Researcher: The surface this nanobody covers is a helix and its neighbouring loops and strand on a YdcF family protein from Macrococcus.

The target sequence is MRNNYLSEFIFIEHIPEPADIILIPGSTEIALAKKALELYRKRYADCILISGGYNKKLAYKQTEAGFLAEYLYENGISPSAIYLDHFAQNTQQNAEFSKNICNKNNLGIKKVIIICKNYHAKRVILSYQKYFCNDCKFIIIPVVDSRNISKSTWESTDKGKALVYSEIEKIKKYFNQYPNC

The starting nanobody is QVQLVESGGGSVQAGGSLRLSCAASGQKYRFRYMGWFRQAPGKEREGVAALNTESGTTYYADSVKGRFTVSLDNAKNTVYLQMNSLKPEDTALYYCAAFHGNVDEPLLPFFYSYWGQGTQVTVSA

Folding the sequences together gives this model.
């Protein structure tokens, strides 16, 4: 029997529906921006907020937010539709600084789409719930990153197991939550 | 393909002037911020001057205030740096940089996504 409880705990996915904003906790993973472009073109939201600070792995030593935003600009999304947090260095700060930008711009947020790496989904939800309103509806739209880890395949590789177990340990440490069973 | 091409560098004696140009091409939207940065040998890249292309607001490092002027020709998509009263400590490789989105601190280089190759400015005593 597969370890279904860990998979269901970590890999959260929802069906897209119209929302007030698309939120992106940044990384260097371009698949995040590609999914945002798709959903924006389909009119799932009228604005996008990208959060992610300096990352020395990027070719121009730029922020993750700037890197992902440039893909969207080059593909025809107006800069007026995109909000940026250039400072976050971890998932908690992605959530906190994104909320601060929403407040600064008087964005009334009740329903949000969050685009994230699939194995990060649970920790992303828990982090964003801490800073966004209690009655906010979160629609999680995961992407497969360059590591090609999925809900169905993570147990078959050492890399997949390491990533998922690392996420479980962080969730225990920061949120005191545990998989059922 | 977005390209930024600097020109106008060279050698000048202290007290002299130079005008740098940076021609932008290939962008789908106007850059909201454009700026000039410099790097002397053994030093980190530092902001010199920048402007918000929508508001016209300009930003200058303290070391160049009153001597350097940044300006924009919208019709040519070209940003300029007029450098007057040049000093030997202004000697550096000067880079143009640009970004489409908002920038919280316009003189910090990590806010910018596009960079030119640089143009050398050498100021002799």
């Amino acid at each position: 029997m597969r370890n279904n409880y860990l998979s269901e705990f970590i890999f959260i996915e929802h069906i897209p529906e119209p929302a007030d904003i698309i939120l992106i906790p940044g990384s260097t993973e371009i698949a995040l921006a590609k999914k945002a472009l798709e959903l924006y073109r389909k009119r799932y939201a009228d604005c996008i907020l990208i959060s992610g600070g300096y990352n020395k792995k990027l070719a121009y030593k730029q922020t993750e937010a700037g890197f992902l935003a440039e893909y969207l600009y080059e593909n025809g999304i107006s800069p007026s539709a995109i909000y940026l947090d250039h400072f976050a260095q971890n998932t908690q700060q992605n959530a906190e600084f994104s909320k601060n930008i929403c407040n600064k711009n008087n964005l009334g947020i009740k329903k949000v789409i969050i685009i994230c790496k699939n194995y990060h989904a649970k920790r992303v939800i828990l982090s964003y719930q801490k800073y966004f309103c209690n009655d906010c509806k979160f629609i999680i739209i995961p992407v497969v990153d360059s590591r090609n880890i999925s809900k169905s395949t993570w147990e078959s590789t050492d890399k997949g197991k390491a990533l998922v177990y690392s996420e479980i340990e962080k969730i225990k440490k920061y949120f005191n939550q545990y998989p059922n069973c | 393909q977005v390209q930024l091409v600097e020109s106008g560098g060279g050698s000048v004696q202290a007290g002299g002037s130079l005008r740098l140009s940076c021609a932008a091409s290939g962008q789908k939207y106007r850059f909201r911020y454009m700026g000039w940065f410099r790097q002397a040998p053994g030093k980190e890249r530092e902001g010199v001057a920048a402007l918000n292309t929508e508001s016209g607001t300009t930003y200058y490092a303290d070391s160049v205030k009153g001597r350097f002027t940044v300006s924009l020709d919208n019709a040519k998509n070209t940003v300029y740096l007029q450098m007057n009263s040049l000093k030997p400590e202004d000697t550096a490789l000067y880079y143009c940089a640009a970004f489409h989105g908002n920038v919280d601190e316009p003189l910090l280089p990590f806010f910018y996504s596009y960079w030119g190759q640089g143009t050398q400015v050498t100021v002799s005593a």

Modeller: All structures and effects on binding here come from computation rather than experiment. Numbering runs sequentially along each chain, without an antibody scheme. Mutations are always in the binder, and each variant is built on and compared with the best design so far, the incumbent.

Researcher: What about G101K+F110L in CDR3? G101 grazes target Y73, and F110 rests against target Y54 and T63.

Modeller: Predicted binding is reduced, and no reliable pose emerges. Lysine may crowd the interface, or leucine may cover less than the ring did.

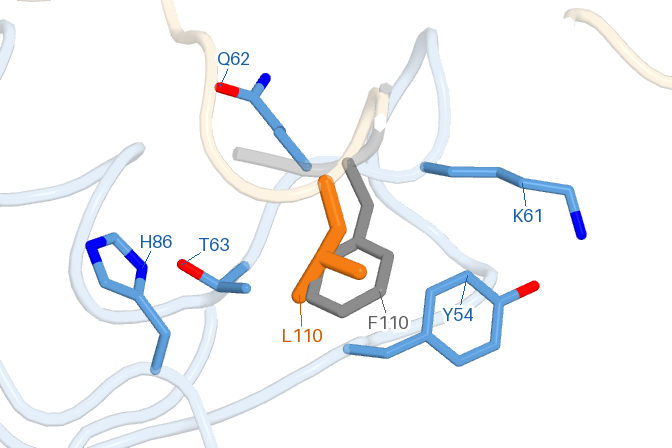
F110L near target Y54 and T63, with the old side chain gray, the new one orange and target residues blue. In every panel, a dashed line is a polar contact in that particular model; the discussion ignores those that don't recur across predictions.

Researcher: And R32Q in CDR1, where arginine only brushes target P79?

Modeller: That reduces predicted binding and leaves the pose uncertain. So faint a contact doesn't explain the loss.

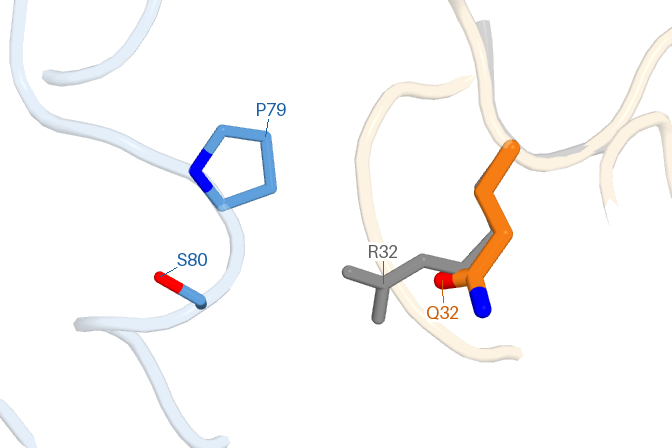
R32Q with target P79 and S80.

Researcher: G101R+S113G? G101 lies by target Y73, while CDR3's S113 hydrogen-bonds to target Q62 and touches E70.

Modeller: Predicted binding is greatly reduced, with no dependable pose. Arginine may not fit where glycine sat, and losing serine's hydroxyl could add to the cost.

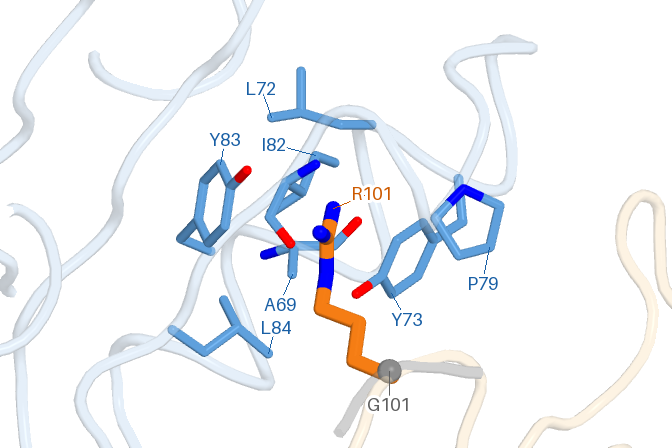
G101R laid onto the incumbent's pose, near target Y73, P79 and L84.

Researcher: F110Q+F111Y? F110 meets target Y54 and T63, and F111 meets target H86 and F87.

Modeller: The pair reduces predicted binding, and the binder has no clear placement. Both mutations add polar groups, which may suit these ring-lined patches poorly.

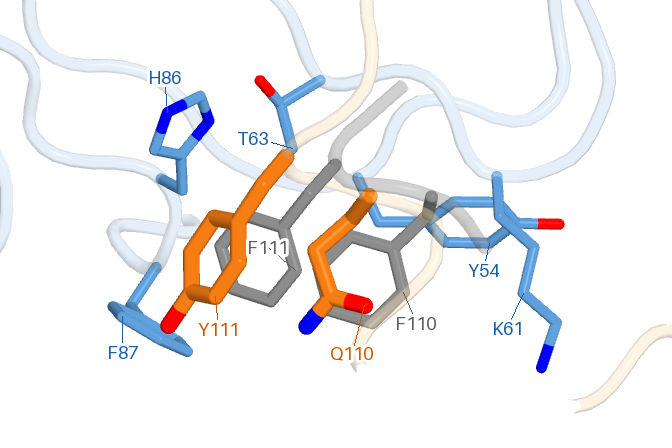
F110Q+F111Y with target Y54, T63, H86 and F87.

Researcher: Y29D+R32F in CDR1? Y29 lies along target G76 to P79, hydrogen-bonding to the G76 backbone, and R32 skims P79.

Modeller: A large reduction in predicted binding follows, without a trustworthy pose. Short, charged aspartate probably cannot replace the ring, though R32F may contribute.

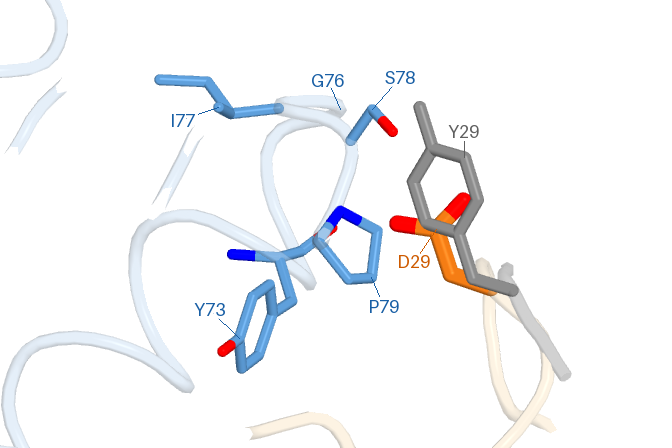
Y29D laid onto the incumbent's pose, beside target Y73 and G76 to P79.

Researcher: E105Y? This CDR3 glutamate has no lasting target contact.

Modeller: Predicted binding is improved, making this the incumbent. Y105 settles against target F87, so the gain plausibly comes from a new aromatic contact.

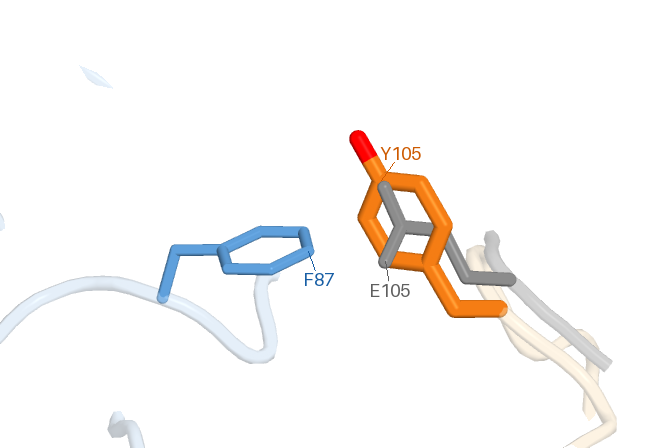
E105Y with target F87.

Researcher: H100Y in CDR3? The histidine hydrogen-bonds to target E70 and leans on Y73.

Modeller: Predicted binding is essentially unchanged, so the incumbent stays. Tyrosine gives up the E70 bonds, keeps Y73 and reaches P79, while binder Y29 gains a hydrogen bond to the target's S78 backbone. The gains and losses seem to cancel.

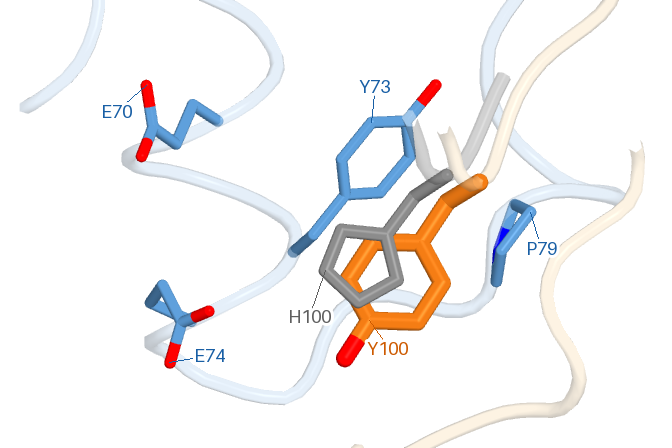
H100Y with target E70, Y73 and P79.

Researcher: And Y29F+H100Y? Y29 covers target G76 to P79 with its bond to G76, and H100 engages target E70 and Y73.

Modeller: Together they improve predicted binding, and both are carried forward. F29 loses the hydrogen bond but adds target Y73, which Y100 also touches, along with P79. Since H100Y alone is neutral, Y29F appears to make the difference, at least beside Y100. Close nonpolar packing may be worth more here than the hydroxyl.

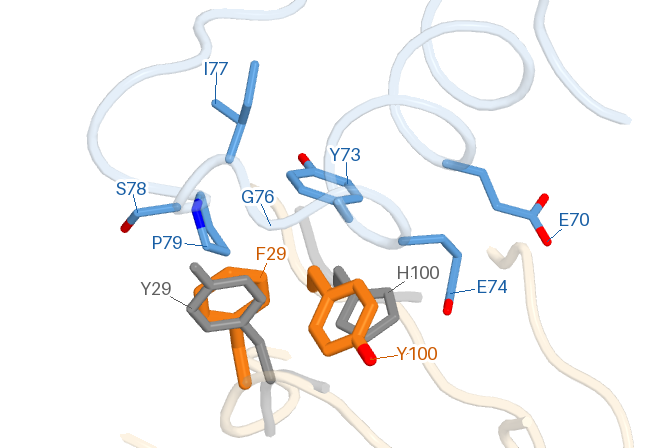
Y29F+H100Y around target Y73 and G76 to P79.

Researcher: Y100G+S113L? Y100 sits on target Y73 and P79, and S113 now just grazes target Q62, G66 and E70.

Modeller: Predicted binding is sharply reduced, and the pose is unresolved. Glycine removes the ring entirely, and leucine may be too bulky beside the helix.

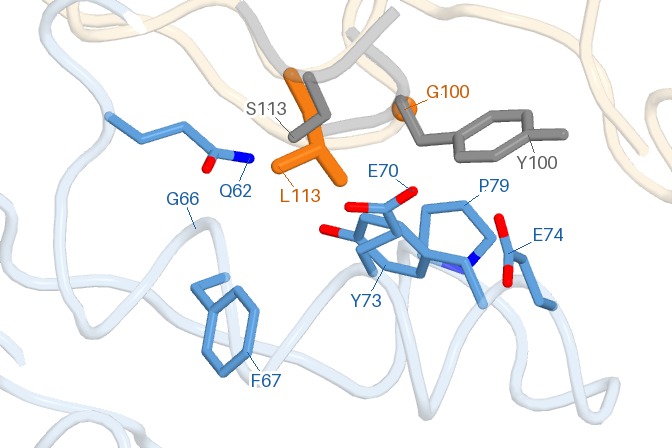
Y100G+S113L with target Q62, G66, E70, Y73 and P79.

Researcher: Y100F+F111L? Y100 contacts target Y73 and P79, and F111 contacts target H86 and F87.

Modeller: Here predicted binding is reduced. F100 keeps both partners, but L111 keeps only H86. Binder K28 gains a hydrogen bond to the target's E74 backbone and F110 reaches F87, yet binder F99 loses target G66, Y73 and L84. That lost packing may be the cost, and either mutation could cause it.

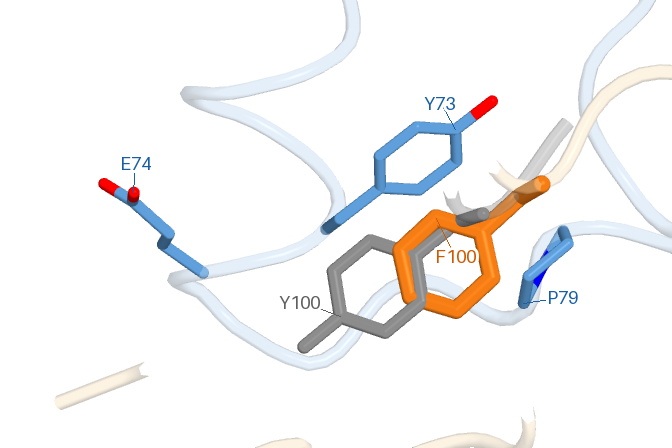
Y100F with target Y73, E74 and P79.

Researcher: F29M+D104L? F29 spans target Y73 and G76 to P79, and CDR3's D104 touches target F87.

Modeller: These reduce predicted binding severely, leaving no convincing pose. Flexible methionine may be a poor substitute for a flat ring, but removing the aspartate could matter too.

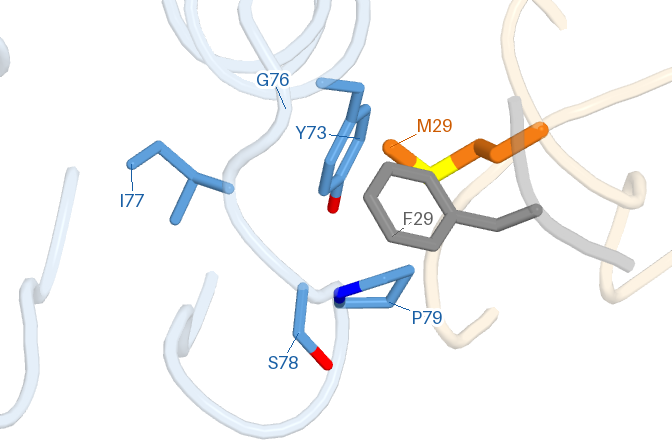
F29M with target Y73 and G76 to P79.

Researcher: F29Q+Y105W? F29 covers that same patch, and Y105 rests on target F87.

Modeller: Predicted binding is much reduced, again without a reliable pose. Glutamine may be too polar for the patch, or tryptophan too large beside F87.

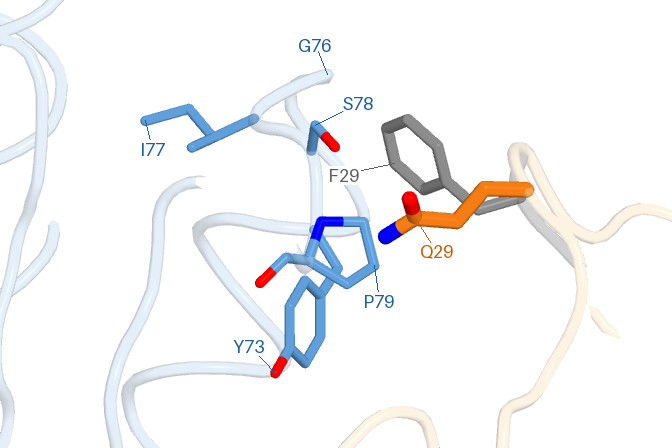
F29Q laid onto the incumbent's pose, near target Y73 and G76 to P79.

Researcher: K28T+N102R? CDR1's K28 lies against target E74, and the backbone of CDR3's N102 hydrogen-bonds to target H86.

Modeller: The result is reduced predicted binding. T28 hardly reaches target Y73 and E74, and R102 ends up near target K104. Repulsion between those positive charges is a plausible cause, as is removing a lysine from beside a glutamate.

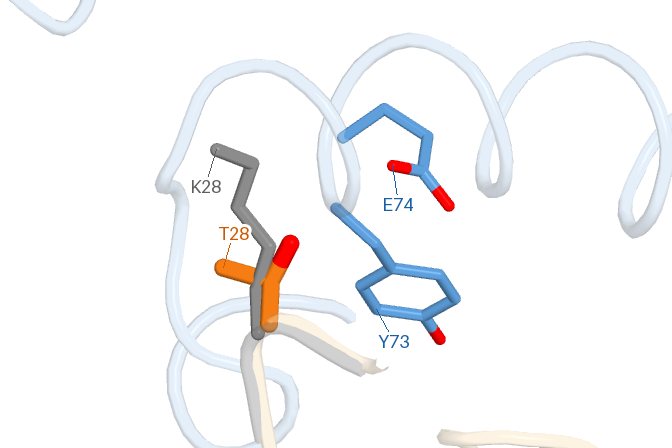
K28T with target Y73 and E74.

Researcher: M34Y+F111V? CDR1's M34 makes no persistent target contact, and F111 touches target H86 and F87.

Modeller: Predicted binding is improved, and this variant becomes the incumbent. Y34 stays off the target, and V111 touches only H86. Binder L108 and F110 now meet target F87, while binder D104 leaves F87 for a salt bridge with target K104, and N102 loses its H86 bond. CDR3 seems to resettle favorably, though neither mutation can be credited alone.

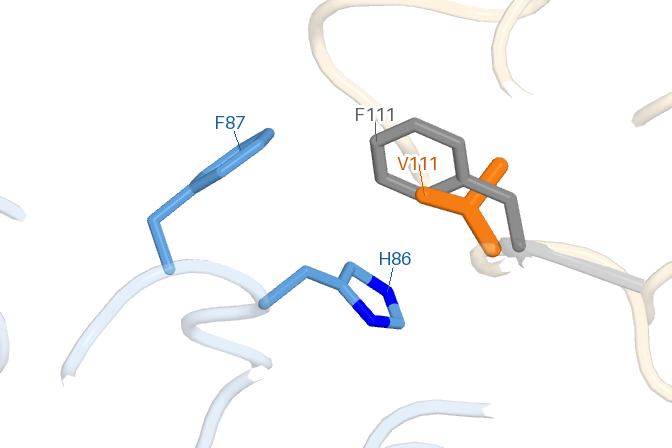
F111V with target H86 and F87.

Researcher: F110I by itself? The ring now touches target Y54, T63 and F87, and its backbone hydrogen-bonds to that of T63.

Modeller: It greatly reduces predicted binding. I110 keeps Y54 and T63 but loses F87 and the hydrogen bond, and binder F99 slips off target G66 and Y73. The shorter, branched side chain apparently cannot span this site as phenylalanine does.

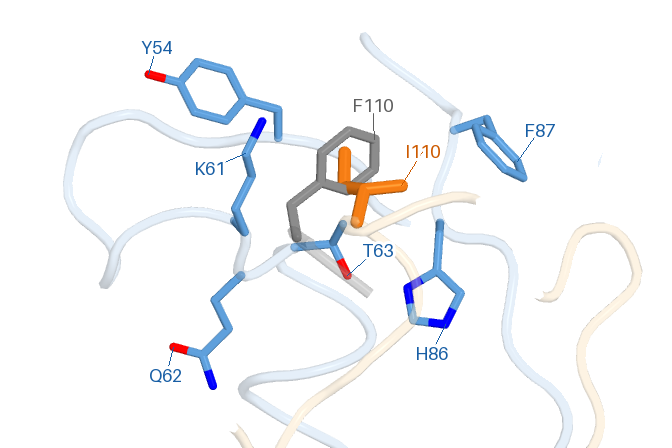
F110I with target Y54, T63 and F87.

Researcher: F29R+Y112S? F29 lies over target Y73 and G76 to P79, while CDR3's Y112 brushes target Q62.

Modeller: Predicted binding is heavily reduced, with no settled pose. That fits the other variants lacking a ring at 29, though each carries a second mutation.

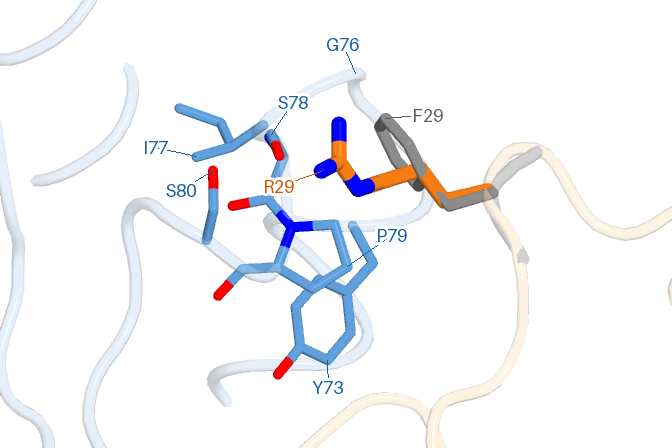
F29R laid onto the incumbent's pose, beside target Y73 and G76 to S80.

Researcher: T53S+F110I? CDR2's T53 has no stable target contact, and F110 bridges target Y54, T63 and F87.

Modeller: Predicted binding is reduced, though less than with F110I alone. I110 touches target Y54, Q62 and T63, again lacking F87 and the backbone bond. S53 stays off the target, so its contacts don't account for the milder loss.

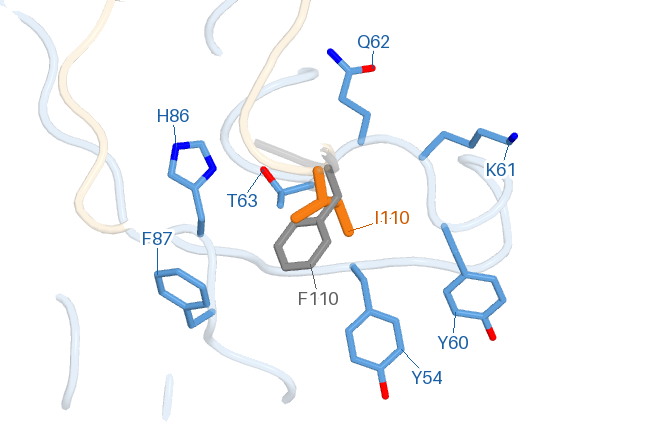
F110I with target Y54, Q62, T63 and F87.

Researcher: Y112T? The tyrosine makes only glancing contact with target Q62.

Modeller: This reduces predicted binding. T112 has no lasting contact. Binder R45 picks up target Y60 and F110 picks up K61, but binder F99 loses target G66, Y73 and L84. Y112 may therefore help hold CDR3 in position.

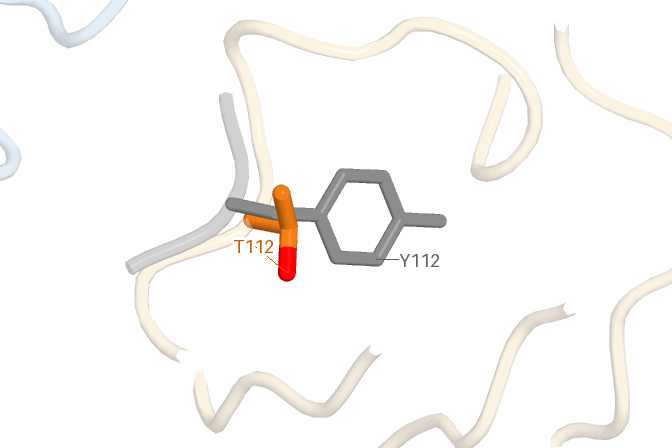
Y112T, with no target residue close enough to draw.

Researcher: Which design is best overall?

Modeller: The one carrying Y29F+M34Y+H100Y+E105Y+F111V. Its predicted binding is greatly improved over the start, and its modelled interface is moderately confident.

Its sequence is QVQLVESGGGSVQAGGSLRLSCAASGQKFRFRYYGWFRQAPGKEREGVAALNTESGTTYYADSVKGRFTVSLDNAKNTVYLQMNSLKPEDTALYYCAAFYGNVDYPLLPFVYSYWGQGTQVTVSA

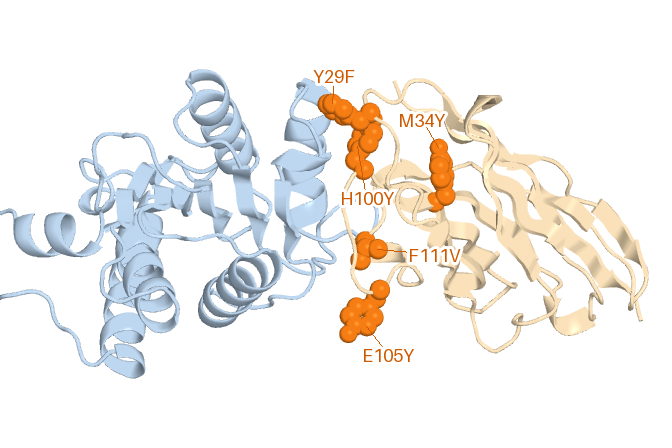
The whole final complex, with the target pale blue, the binder pale orange and side chains that differ from the start as orange spheres.

Researcher: So what does this target want from a binder?

Modeller: The predictions favor aromatic packing on two patches. Around target Y73 and P79, they favor phenylalanine at binder 29 and tyrosine at 100. Around target F87, they favor tyrosine at 105, leucine at 108 and especially phenylalanine at 110, which also reaches target Y54 and T63. Between the patches, binder F99 covers target G66, Y73, L84 and H86, and valine at 111 suffices against H86. At the edges, binder D104 pairs with target K104, while binder K28 and Y114 meet target E74.

They disfavor isoleucine at 110 and replacing R32 with glutamine or Y112 with threonine, although those two residues scarcely touch the target. Judging only from paired mutations, they also argue against losing the ring at 29 or 100, placing a long basic side chain at 101, or bringing positive charge near target K104.